# Changing a nanobody against the phosphocarrier protein HPr

The target is HPr, a phosphocarrier protein of the phosphotransferase system, from Desulfovibrionaceae.

Target sequence: MNSQATRHEDSGEPPAVLRHVCVLDEMGLHARPAARLAQEAQKFSADIRLVSGKQEVDAKSILDILTLAVGNGAKVAIKAVGEDAEEAIEHLERLFRNKFQED

Starting nanobody, numbered sequentially along the chain: QVQLQESGGGLVQAGGSLRLSCAASERIDGNYVIGWFRQGPGKEREFAAAISWDFGFTYYADSVKGRFTISRDNDKNTVYLQMNSLKPDDTAVYYCAAVSATYTVYFNRPKYYDYWGQGTQVTVSS

A model of the two together, with the target as the first chain:
């Protein structure tokens, strides 16, 4: 990975990374998936947000995640800003894909 | 394959307003992010604003926040950039661009966008 190349493309704005995911859990982002998502998001230094419609919430806060009230089949965007943002988004996307289940 | 065409550029006095349009040649997939970038004289291309097509949420560079508004019209396959309170420093060629967010994207980085328009000139006189 070449960090110098990425700096030439950053016109004073921090890198911001986005990924679209789908809520596959039959019960939606209820308490158990929300807790797992927040716990895993807290492992990263990046500012991580979940976006649904006009709502944008802190992915590291269980209560914030629950305010989205998203159900099965909902499309959600993960937005991350920070040094480990890409790693964070890839990790969290895997959680959505495997329905927040233990590996 | 998506082709993008910007329009609405021109000459405007400082403090004025201008609205740019970016029309897509084909229906835009709901997973796309559409961004506006600009390149001023002697400067590198820089991020101005982006919108997520399906979700409708928006992002702005600090230099334009509060003055520029990005929006979309689903029926016309078009993205707009409303530019208010224009300053001479806003003088640039403005480009619209598109990328699919099915994969992880750096939406404020020009190299991650797959489709680009040819640009429209905006000149703000003092």
């Amino acid at each position: 990975m070449n960090s110098q190349a990425t700096r030439h493309e950053d016109s004073g704005e921090p890198p911001a990374v986005l990924r679209h995911v789908c809520v596959l859990d039959e019960m939606g982002l209820h308490a158990r998936p929300a807790a797992r998502l927040a716990q895993e998001a807290q492992k990263f230094s990046a500012d991580i947000r979940l976006v649904s419609g006009k709502q944008e919430v802190d992915a590291k806060s269980i209560l914030d995640i629950l305010t989205l009230a998203v159900g099965n089949g909902a499309k959600v965007a993960i937005k991350a800003v920070g040094e480990d943002a890409e790693e964070a988004i890839e990790h969290l996307e895997r959680l959505f894909r495997n329905k927040f289940q233990e590996d | 394959q998506v082709q993008l065409q910007e329009s609405g550029g021109g000459l405007v006095q400082a403090g004025g307003s201008l609205r740019l349009s970016c029309a897509a040649s084909e229906r835009i997939d709901g997973n796309y992010v559409i961004g506006w970038f600009r390149q001023g004289p002697g400067k590198e291309r820089e991020f101005a604003a982006a919108i997520s097509w399906d979700f409708g949420f928006t992002y702005y560079a600090d230099s334009v926040k509060g003055r520029f508004t990005i929006s979309r019209d689903n029926d016309k396959n078009t993205v707009y950039l409303q530019m208010n309170s224009l300053k001479p420093d806003d003088t640039a060629v403005y480009y619209c661009a598109a990328v699919s967010a099915t994969y992880t994207v750096y939406f404020n980085r020009p190299k991650y966008y797959d489709y680009w328009g040819q640009g429209t000139q905006v000149t703000v006189s003092s």

Every structure and binding outcome here is predicted by computation, and none has been measured.

## Mutant 1

Q: The starting nanobody has no reliable placement on the target. What comes of changing its CDR1 glycine 30 to tyrosine?

A: The mutant ranks about level with the start, which remains the parent sequence. Even with the added aromatic ring, the model finds no convincing pose.

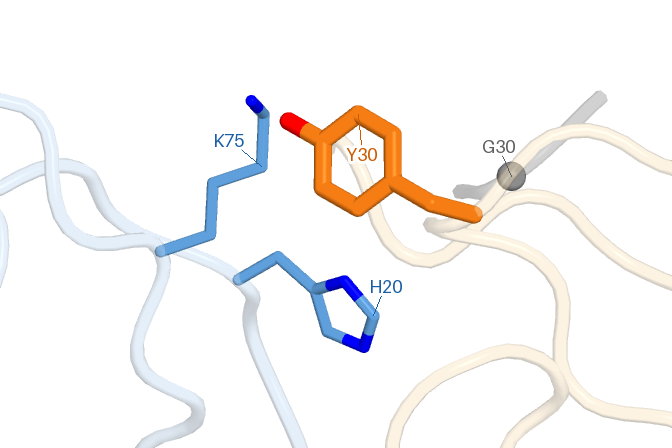
Glycine 30 to tyrosine near His20 and Lys75, with the old residue gray, the new one orange and target residues blue. Here and below, any dashes link polar atoms that lie close in one sampled model; some don't hold up in repeat predictions, and the text doesn't count them.

## Mutant 2

Q: With no contacts yet to go on, what if asparagine 31 goes to serine in CDR1 and tyrosine 103 to threonine in CDR3?

A: The mutant ranks higher and becomes the parent sequence. A credible pose appears, with Ser31 grazing target His20 and Thr103 brushing target Leu18 and Arg19. Smaller side chains may let the loops approach this strand, though neither change is tested alone.

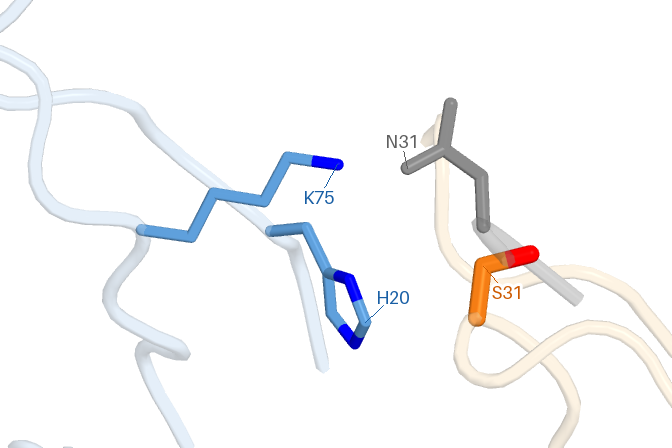
Asparagine 31 to serine, with target His20 and Lys75.

## Mutant 3

Q: Binder Phe57, in CDR2, rests against target Leu18 and Lys79, while Lys111, in CDR3, makes no lasting contact. How do phenylalanine 57 to glutamate and lysine 111 to methionine fare?

A: The mutant is far inferior by the score and has no dependable pose. Putting a charge against hydrophobic Leu18 is a plausible cause, although Met111 may contribute.

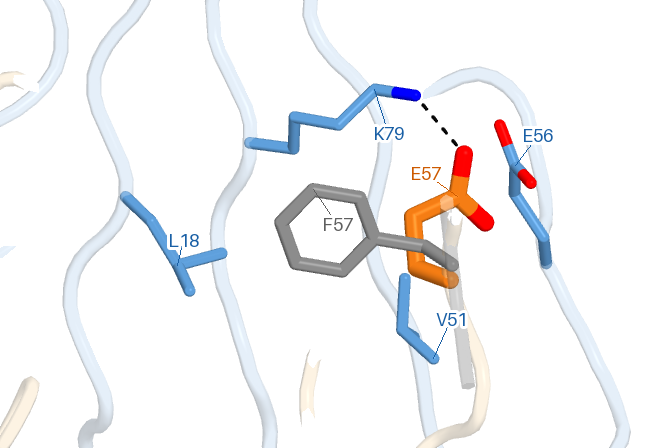
Phenylalanine 57 to glutamate, with target Leu18, Val51, Glu56 and Lys79.

## Mutant 4

Q: In CDR3, Phe107 lies against target Ala16, Val17, Leu18 and Lys79 and shares a backbone hydrogen bond with Ala16. Binder Arg109 touches target Asp10. What follows from phenylalanine 107 to tyrosine and arginine 109 to tyrosine?

A: The mutant ranks lower, and its placement becomes uncertain. The hydroxyl at 107 may suit that largely nonpolar site poorly, but either change could be responsible.

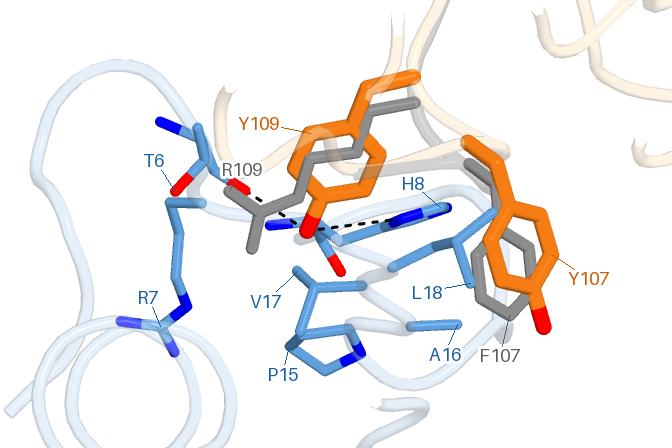
Phenylalanine 107 to tyrosine and arginine 109 to tyrosine, with target Thr6 to His8 and Pro15 to Leu18.

## Mutant 5

Q: What about phenylalanine 107 to lysine alone, replacing the ring that covers target Ala16 to Leu18 and Lys79?

A: By the model, this mutant is less likely to bind. No reliable pose remains. Lysine probably cannot replace the flat hydrophobic surface, and it would bring a positive charge near target Lys79.

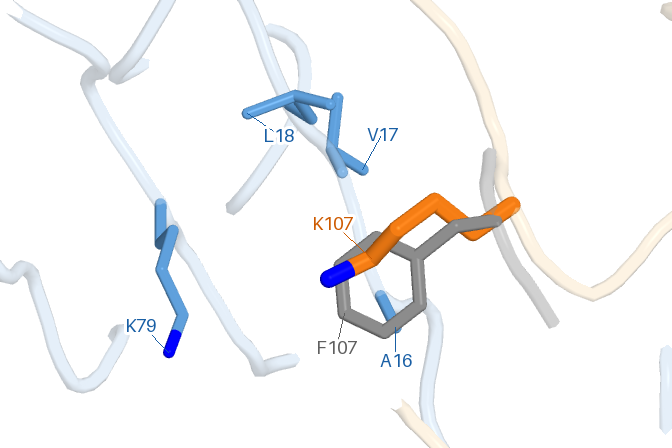
Phenylalanine 107 to lysine, with target Ala16, Val17, Leu18 and Lys79.

## Mutant 6

Q: Neither Asp54 in CDR2 nor Tyr112 in CDR3 touches the target consistently. What is the effect of aspartate 54 to glutamate and tyrosine 112 to glutamine?

A: The modelled interface improves greatly, and this becomes the parent sequence. Glu54 just reaches target Lys75, while Gln112 stays out of steady contact. A longer acid may favor that lysine, but so faint a contact hardly explains the gain.

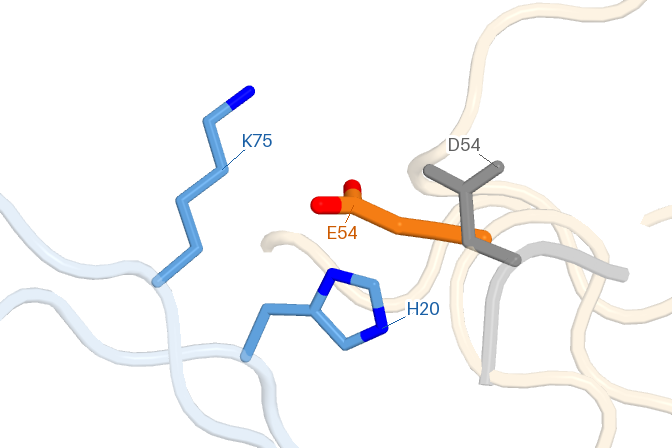
Aspartate 54 to glutamate, with target His20 and Lys75.

## Mutant 7

Q: CDR3's Ala101 nestles against target Leu18 and His20, pairing backbones with His20, and Phe107 holds its site by target Ala16. How do alanine 101 to phenylalanine and phenylalanine 107 to tyrosine compare?

A: They rank far lower, with no trustworthy pose. A ring at 101 may force the paired backbones apart, though Tyr107 also appears in the lower-ranked mutant 4.

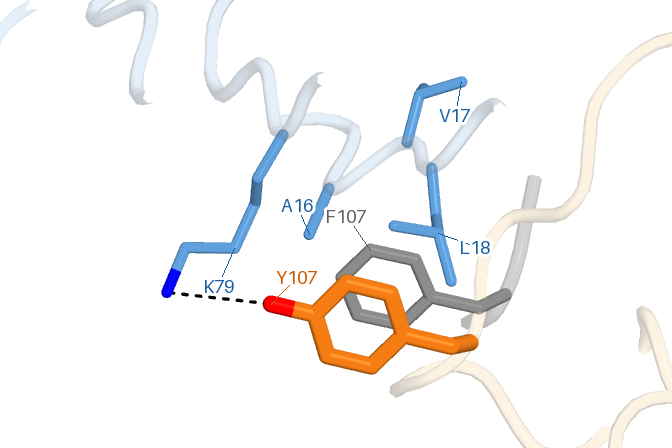
Phenylalanine 107 to tyrosine, with target Ala16, Val17, Leu18 and Lys79.

## Mutant 8

Q: Binder Ser31 grazes target His20. In CDR3, Asn108 hydrogen-bonds to the backbone of target Pro14 and leans on Ala16. What do serine 31 to alanine and asparagine 108 to glycine do?

A: The modelled interface deteriorates sharply. Ala31 still grazes His20, but Gly108 loses both contacts. Binder Val105 stops packing on target Leu18, while binder Phe55 and Thr104 pick up target Gly53 and Val17, respectively. Losing the asparagine's anchor is the likelier cause.

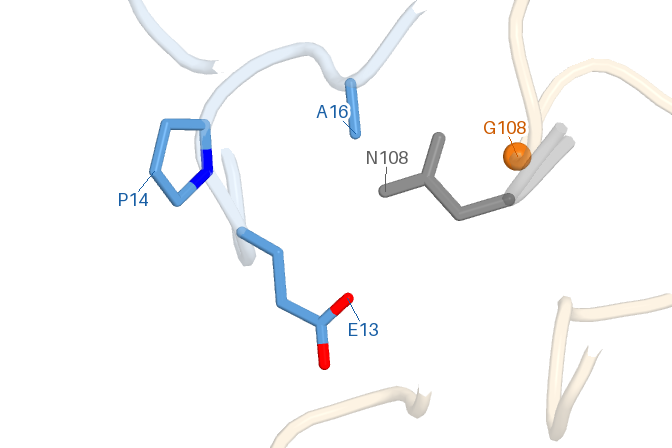
Asparagine 108 to glycine, with target Glu13, Pro14 and Ala16.

## Mutant 9

Q: CDR2's Phe55 spans target His20, Val51, Ser52 and Lys75 to Ala77, and binder Thr103 brushes target Leu18 and Arg19. Where do phenylalanine 55 to methionine and threonine 103 to isoleucine rank?

A: Far lower than the parent sequence. Met55 keeps only Lys75 to Ala77, and Ile103 touches as lightly as threonine does. Binder Thr104 gains target Val17, but Ala101 loses target Leu18. A slender methionine probably cannot cover a site spread across several strands.

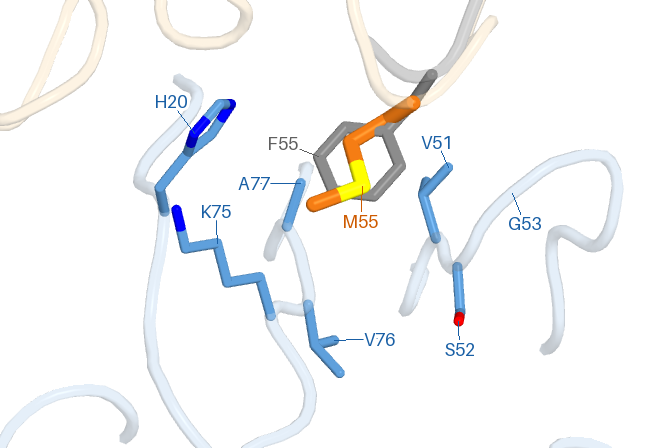
Phenylalanine 55 to methionine, with target His20, Val51 to Gly53 and Lys75 to Ala77.

## Mutant 10

Q: Tyr59 in CDR2 sits against target Ala16. What happens with tyrosine 59 to isoleucine?

A: The two are roughly equal by the score, so the parent sequence stays. Ile59 meets target Lys79 instead, and binder Val33 and Thr104 gain target Leu18 and Val17, respectively. Binder Val105 loses its Leu18 packing, and Asn108 lets go of target Pro14 and Ala16. Gains and losses seem to cancel.

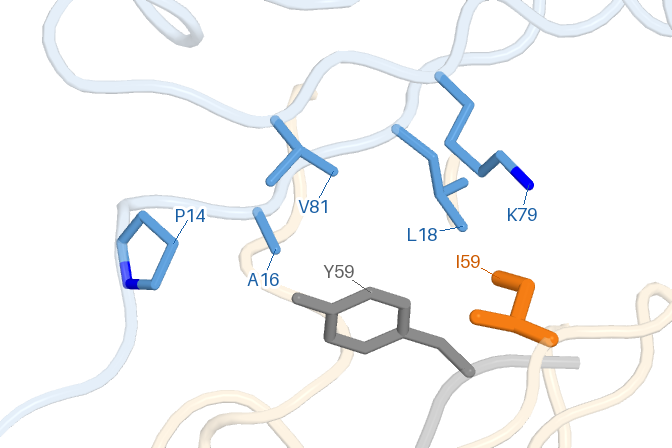
Tyrosine 59 to isoleucine, with target Pro14, Ala16, Leu18, Lys79 and Val81.

## Mutant 11

Q: And if the same contact with target Ala16 is altered by changing tyrosine 59 to threonine?

A: This mutant is inferior by the score. Thr59 makes no lasting contact, although binder Thr104 again gains target Val17. The position appears to need enough nonpolar bulk to reach the target, which tyrosine and isoleucine both supply.

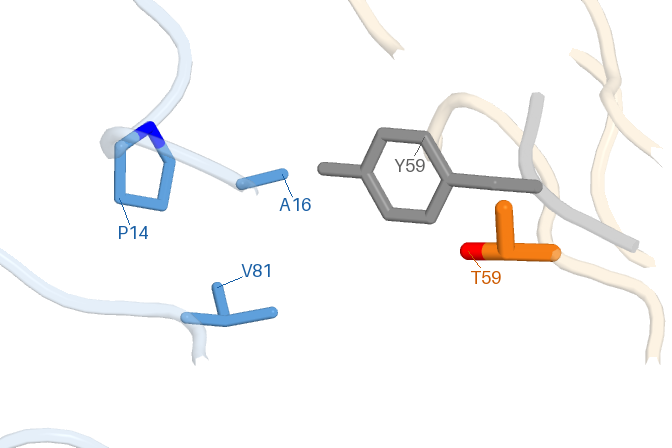
Tyrosine 59 to threonine, with target Pro14, Ala16 and Val81.

## Mutant 12

Q: Binder Glu54 just reaches target Lys75, and Phe55 fills the broad site around target Val51 and Ala77. What results from glutamate 54 to serine and phenylalanine 55 to leucine?

A: The model finds binding far less likely and cannot place the nanobody with confidence. Leucine is hydrophobic but may be too small here, and the lost charge at 54 could also matter.

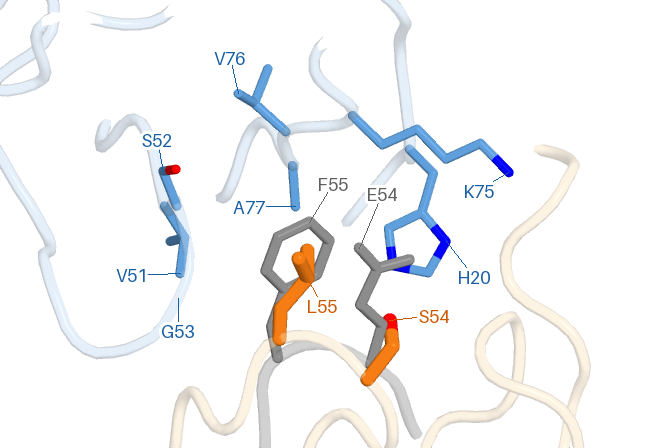
Glutamate 54 to serine and phenylalanine 55 to leucine, with target His20, Val51 to Gly53 and Lys75 to Ala77.

## Mutant 13

Q: CDR3's Tyr106 contacts target Pro15, Val17 and helix residue Glu86, to which it also hydrogen-bonds. How does tyrosine 106 to threonine fare?

A: It is far superior by the score and becomes the parent sequence. Thr106 gives up Glu86 but keeps Pro15 and Val17, and binder Asn108 now packs against Pro15 too. The smaller side chain may let CDR3 settle along the target strand, outweighing the lost hydrogen bond.

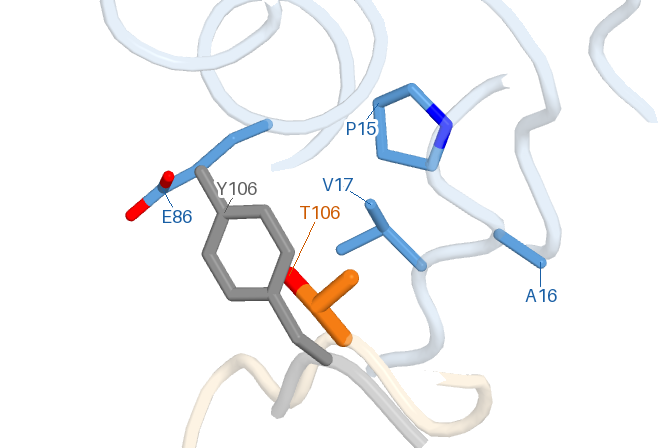
Tyrosine 106 to threonine, with target Pro15, Ala16, Val17 and Glu86.

## Mutant 14

Q: Binder Phe57 now covers target Leu18, Val51 and Lys79, and Arg109 hydrogen-bonds to the backbone of target Glu13. What about phenylalanine 57 to valine with arginine 109 to valine?

A: The modelled interface deteriorates. Val57 retains only Val51, and Val109 has no stable contact. Both side chains seem too short to do their predecessors' work, and their effects cannot be separated.

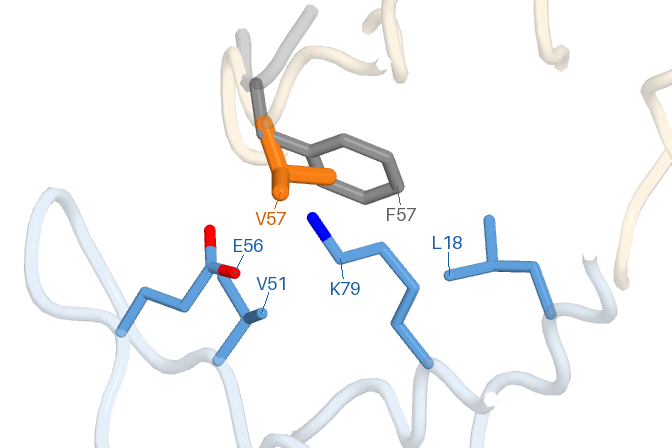
Phenylalanine 57 to valine, with target Leu18, Val51, Glu56 and Lys79.

## Mutant 15

Q: Binder Ala101 packs on target Leu18 and His20 and pairs backbones with the latter, while Arg109 bonds to target Glu13. What follows from alanine 101 to threonine and arginine 109 to tryptophan?

A: The mutant ranks much lower. Thr101 keeps Leu18 and a hydrogen bond to His20, but loses the backbone pairing and His20 packing. Trp109 trades Glu13 for target His8 and Pro15. Binder Glu54 forms a salt bridge with target Lys75, while Val105 loses its Leu18 packing. The new contacts may not compensate for a disturbed strand pairing.

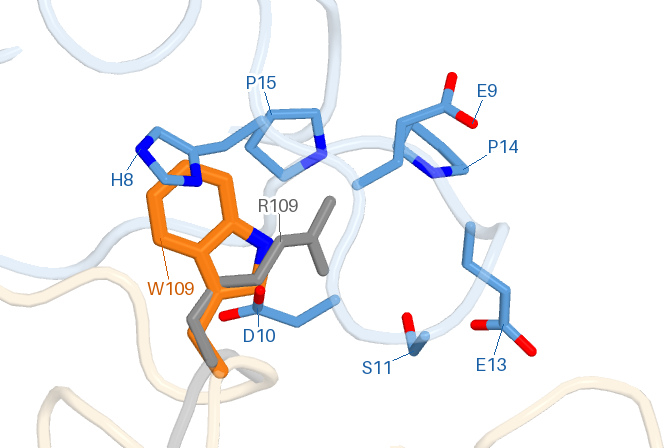
Arginine 109 to tryptophan, with target His8 to Ser11 and Glu13 to Pro15.

## Mutant 16

Q: The backbone of CDR3's Thr102 hydrogen-bonds to target Arg19, and Phe107 covers target Ala16 to Leu18 and Lys79. How do threonine 102 to isoleucine and phenylalanine 107 to asparagine perform?

A: Binding is far less likely by the model, and no firm pose emerges. Small, polar asparagine would presumably leave the ring's site bare, though Ile102 may share the blame.

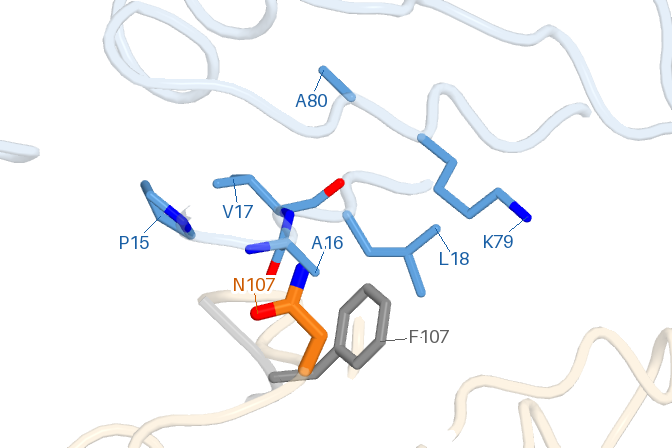
Phenylalanine 107 to asparagine, overlaid on the parent sequence's pose, with target Pro15 to Leu18, Lys79 and Ala80.

## Mutant 17

Q: The binder's Ser52, in CDR2, has no regular contact, while Phe107 lies on the strand at target Ala16. What if serine 52 goes to arginine and phenylalanine 107 to isoleucine?

A: The mutant is far inferior by the score, with its placement unresolved. Branched isoleucine may fit worse than a flat ring, or the bulky arginine may crowd CDR2.

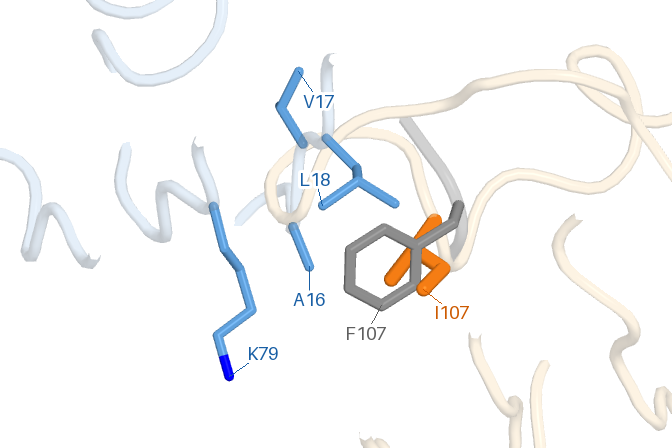
Phenylalanine 107 to isoleucine, overlaid on the parent sequence's pose, with target Ala16 to Leu18 and Lys79.

## Mutant 18

Q: Binder Ser31 skims target His20, and CDR3's Val105 both packs against target Leu18 and pairs backbones with it. What comes of serine 31 to leucine and valine 105 to glutamate?

A: The ranking falls steeply, and the pose becomes unreliable. Glutamate favors strands less than valine does and would set a charge beside Leu18, a likely cost, though Leu31 is not tested separately.

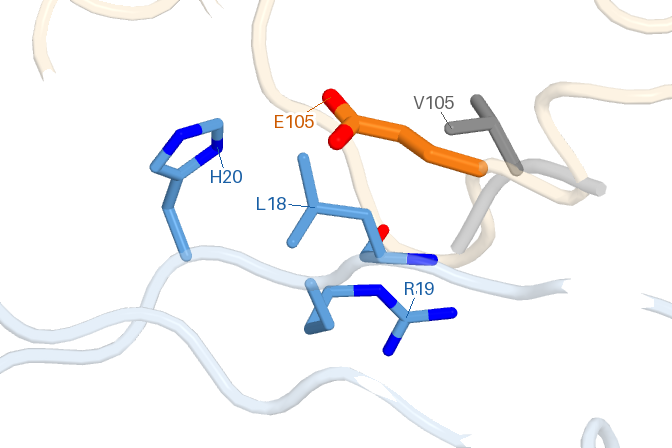
Valine 105 to glutamate, with target Leu18, Arg19 and His20.

## Mutant 19

Q: Binder Phe55 now lies against target His20, Val51 to Gly53 and Lys75 to Ala77. What does phenylalanine 55 to threonine do on its own?

A: The modelled interface deteriorates greatly. Thr55 only skims target His20, Val51, Gly53, Lys54 and Ala77. Binder Ala101 retains a hydrogen bond to His20 but loses its backbone pairing and its packing on Leu18 and His20. The ring therefore seems both to fill its own site and to steady CDR3.

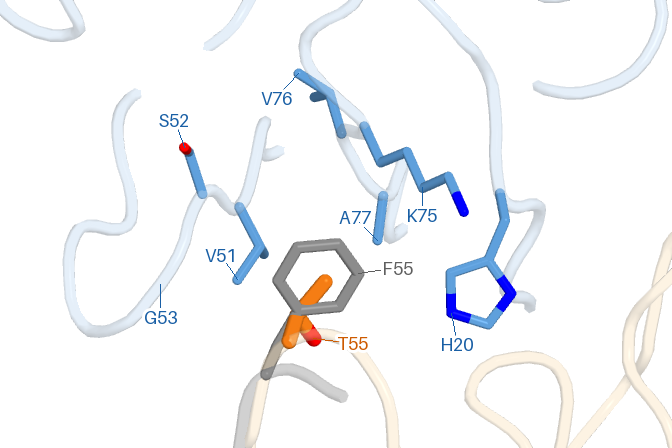
Phenylalanine 55 to threonine, with target His20, Val51 to Gly53 and Lys75 to Ala77.

## What the predictions favor

The best design is mutant 13, which ranks far higher than the start and has a confidently predicted interface. It carries asparagine 31 to serine, aspartate 54 to glutamate, tyrosine 103 to threonine, tyrosine 106 to threonine and tyrosine 112 to glutamine.

Final sequence: QVQLQESGGGLVQAGGSLRLSCAASERIDGSYVIGWFRQGPGKEREFAAAISWEFGFTYYADSVKGRFTISRDNDKNTVYLQMNSLKPDDTAVYYCAAVSATTTVTFNRPKQYDYWGQGTQVTVSS

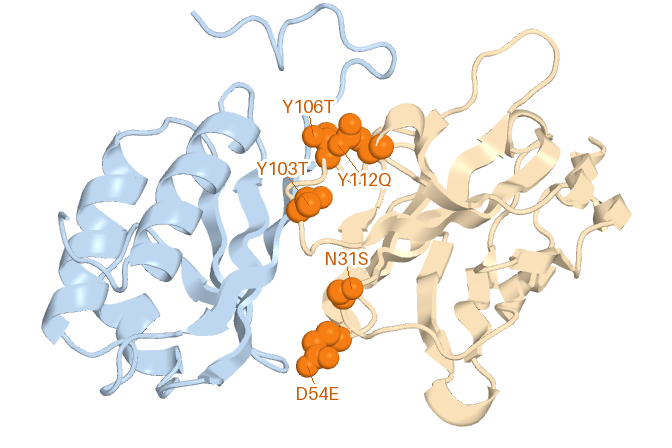
The final complex, with the target pale blue, the binder pale orange and side chains that differ from the start as orange spheres.

The predictions favor a CDR3 that runs along the target's Ala16 to His20 strand. Binder Ala101, Val105 and Phe107 pair backbones with target His20, Leu18 and Ala16, respectively. This appears to suit a tiny side chain at 101, a hydrophobic one at 105 and phenylalanine at 107, with compact threonine preferred to tyrosine at 106.

Polar contacts flank this pairing. Binder Thr102 bonds to target Arg19, and Thr104 to Arg19 and Glu90. Binder Asn108 and Arg109 hold the target backbone around Glu13 to Ala16.

CDR2 supplies hydrophobic cover, with phenylalanine favored at 55, over target His20, Val51 and Ala77, and at 57, over target Leu18, Val51 and Lys79. Position 59 accepts tyrosine or isoleucine.

Single changes argue against threonine at 55 or 59 and lysine at 107. Paired changes suggest, less firmly, avoiding bulk at 101, acids beside target Leu18, smaller side chains at 57, and loss of the hydrogen-bonding side chains at 108 and 109.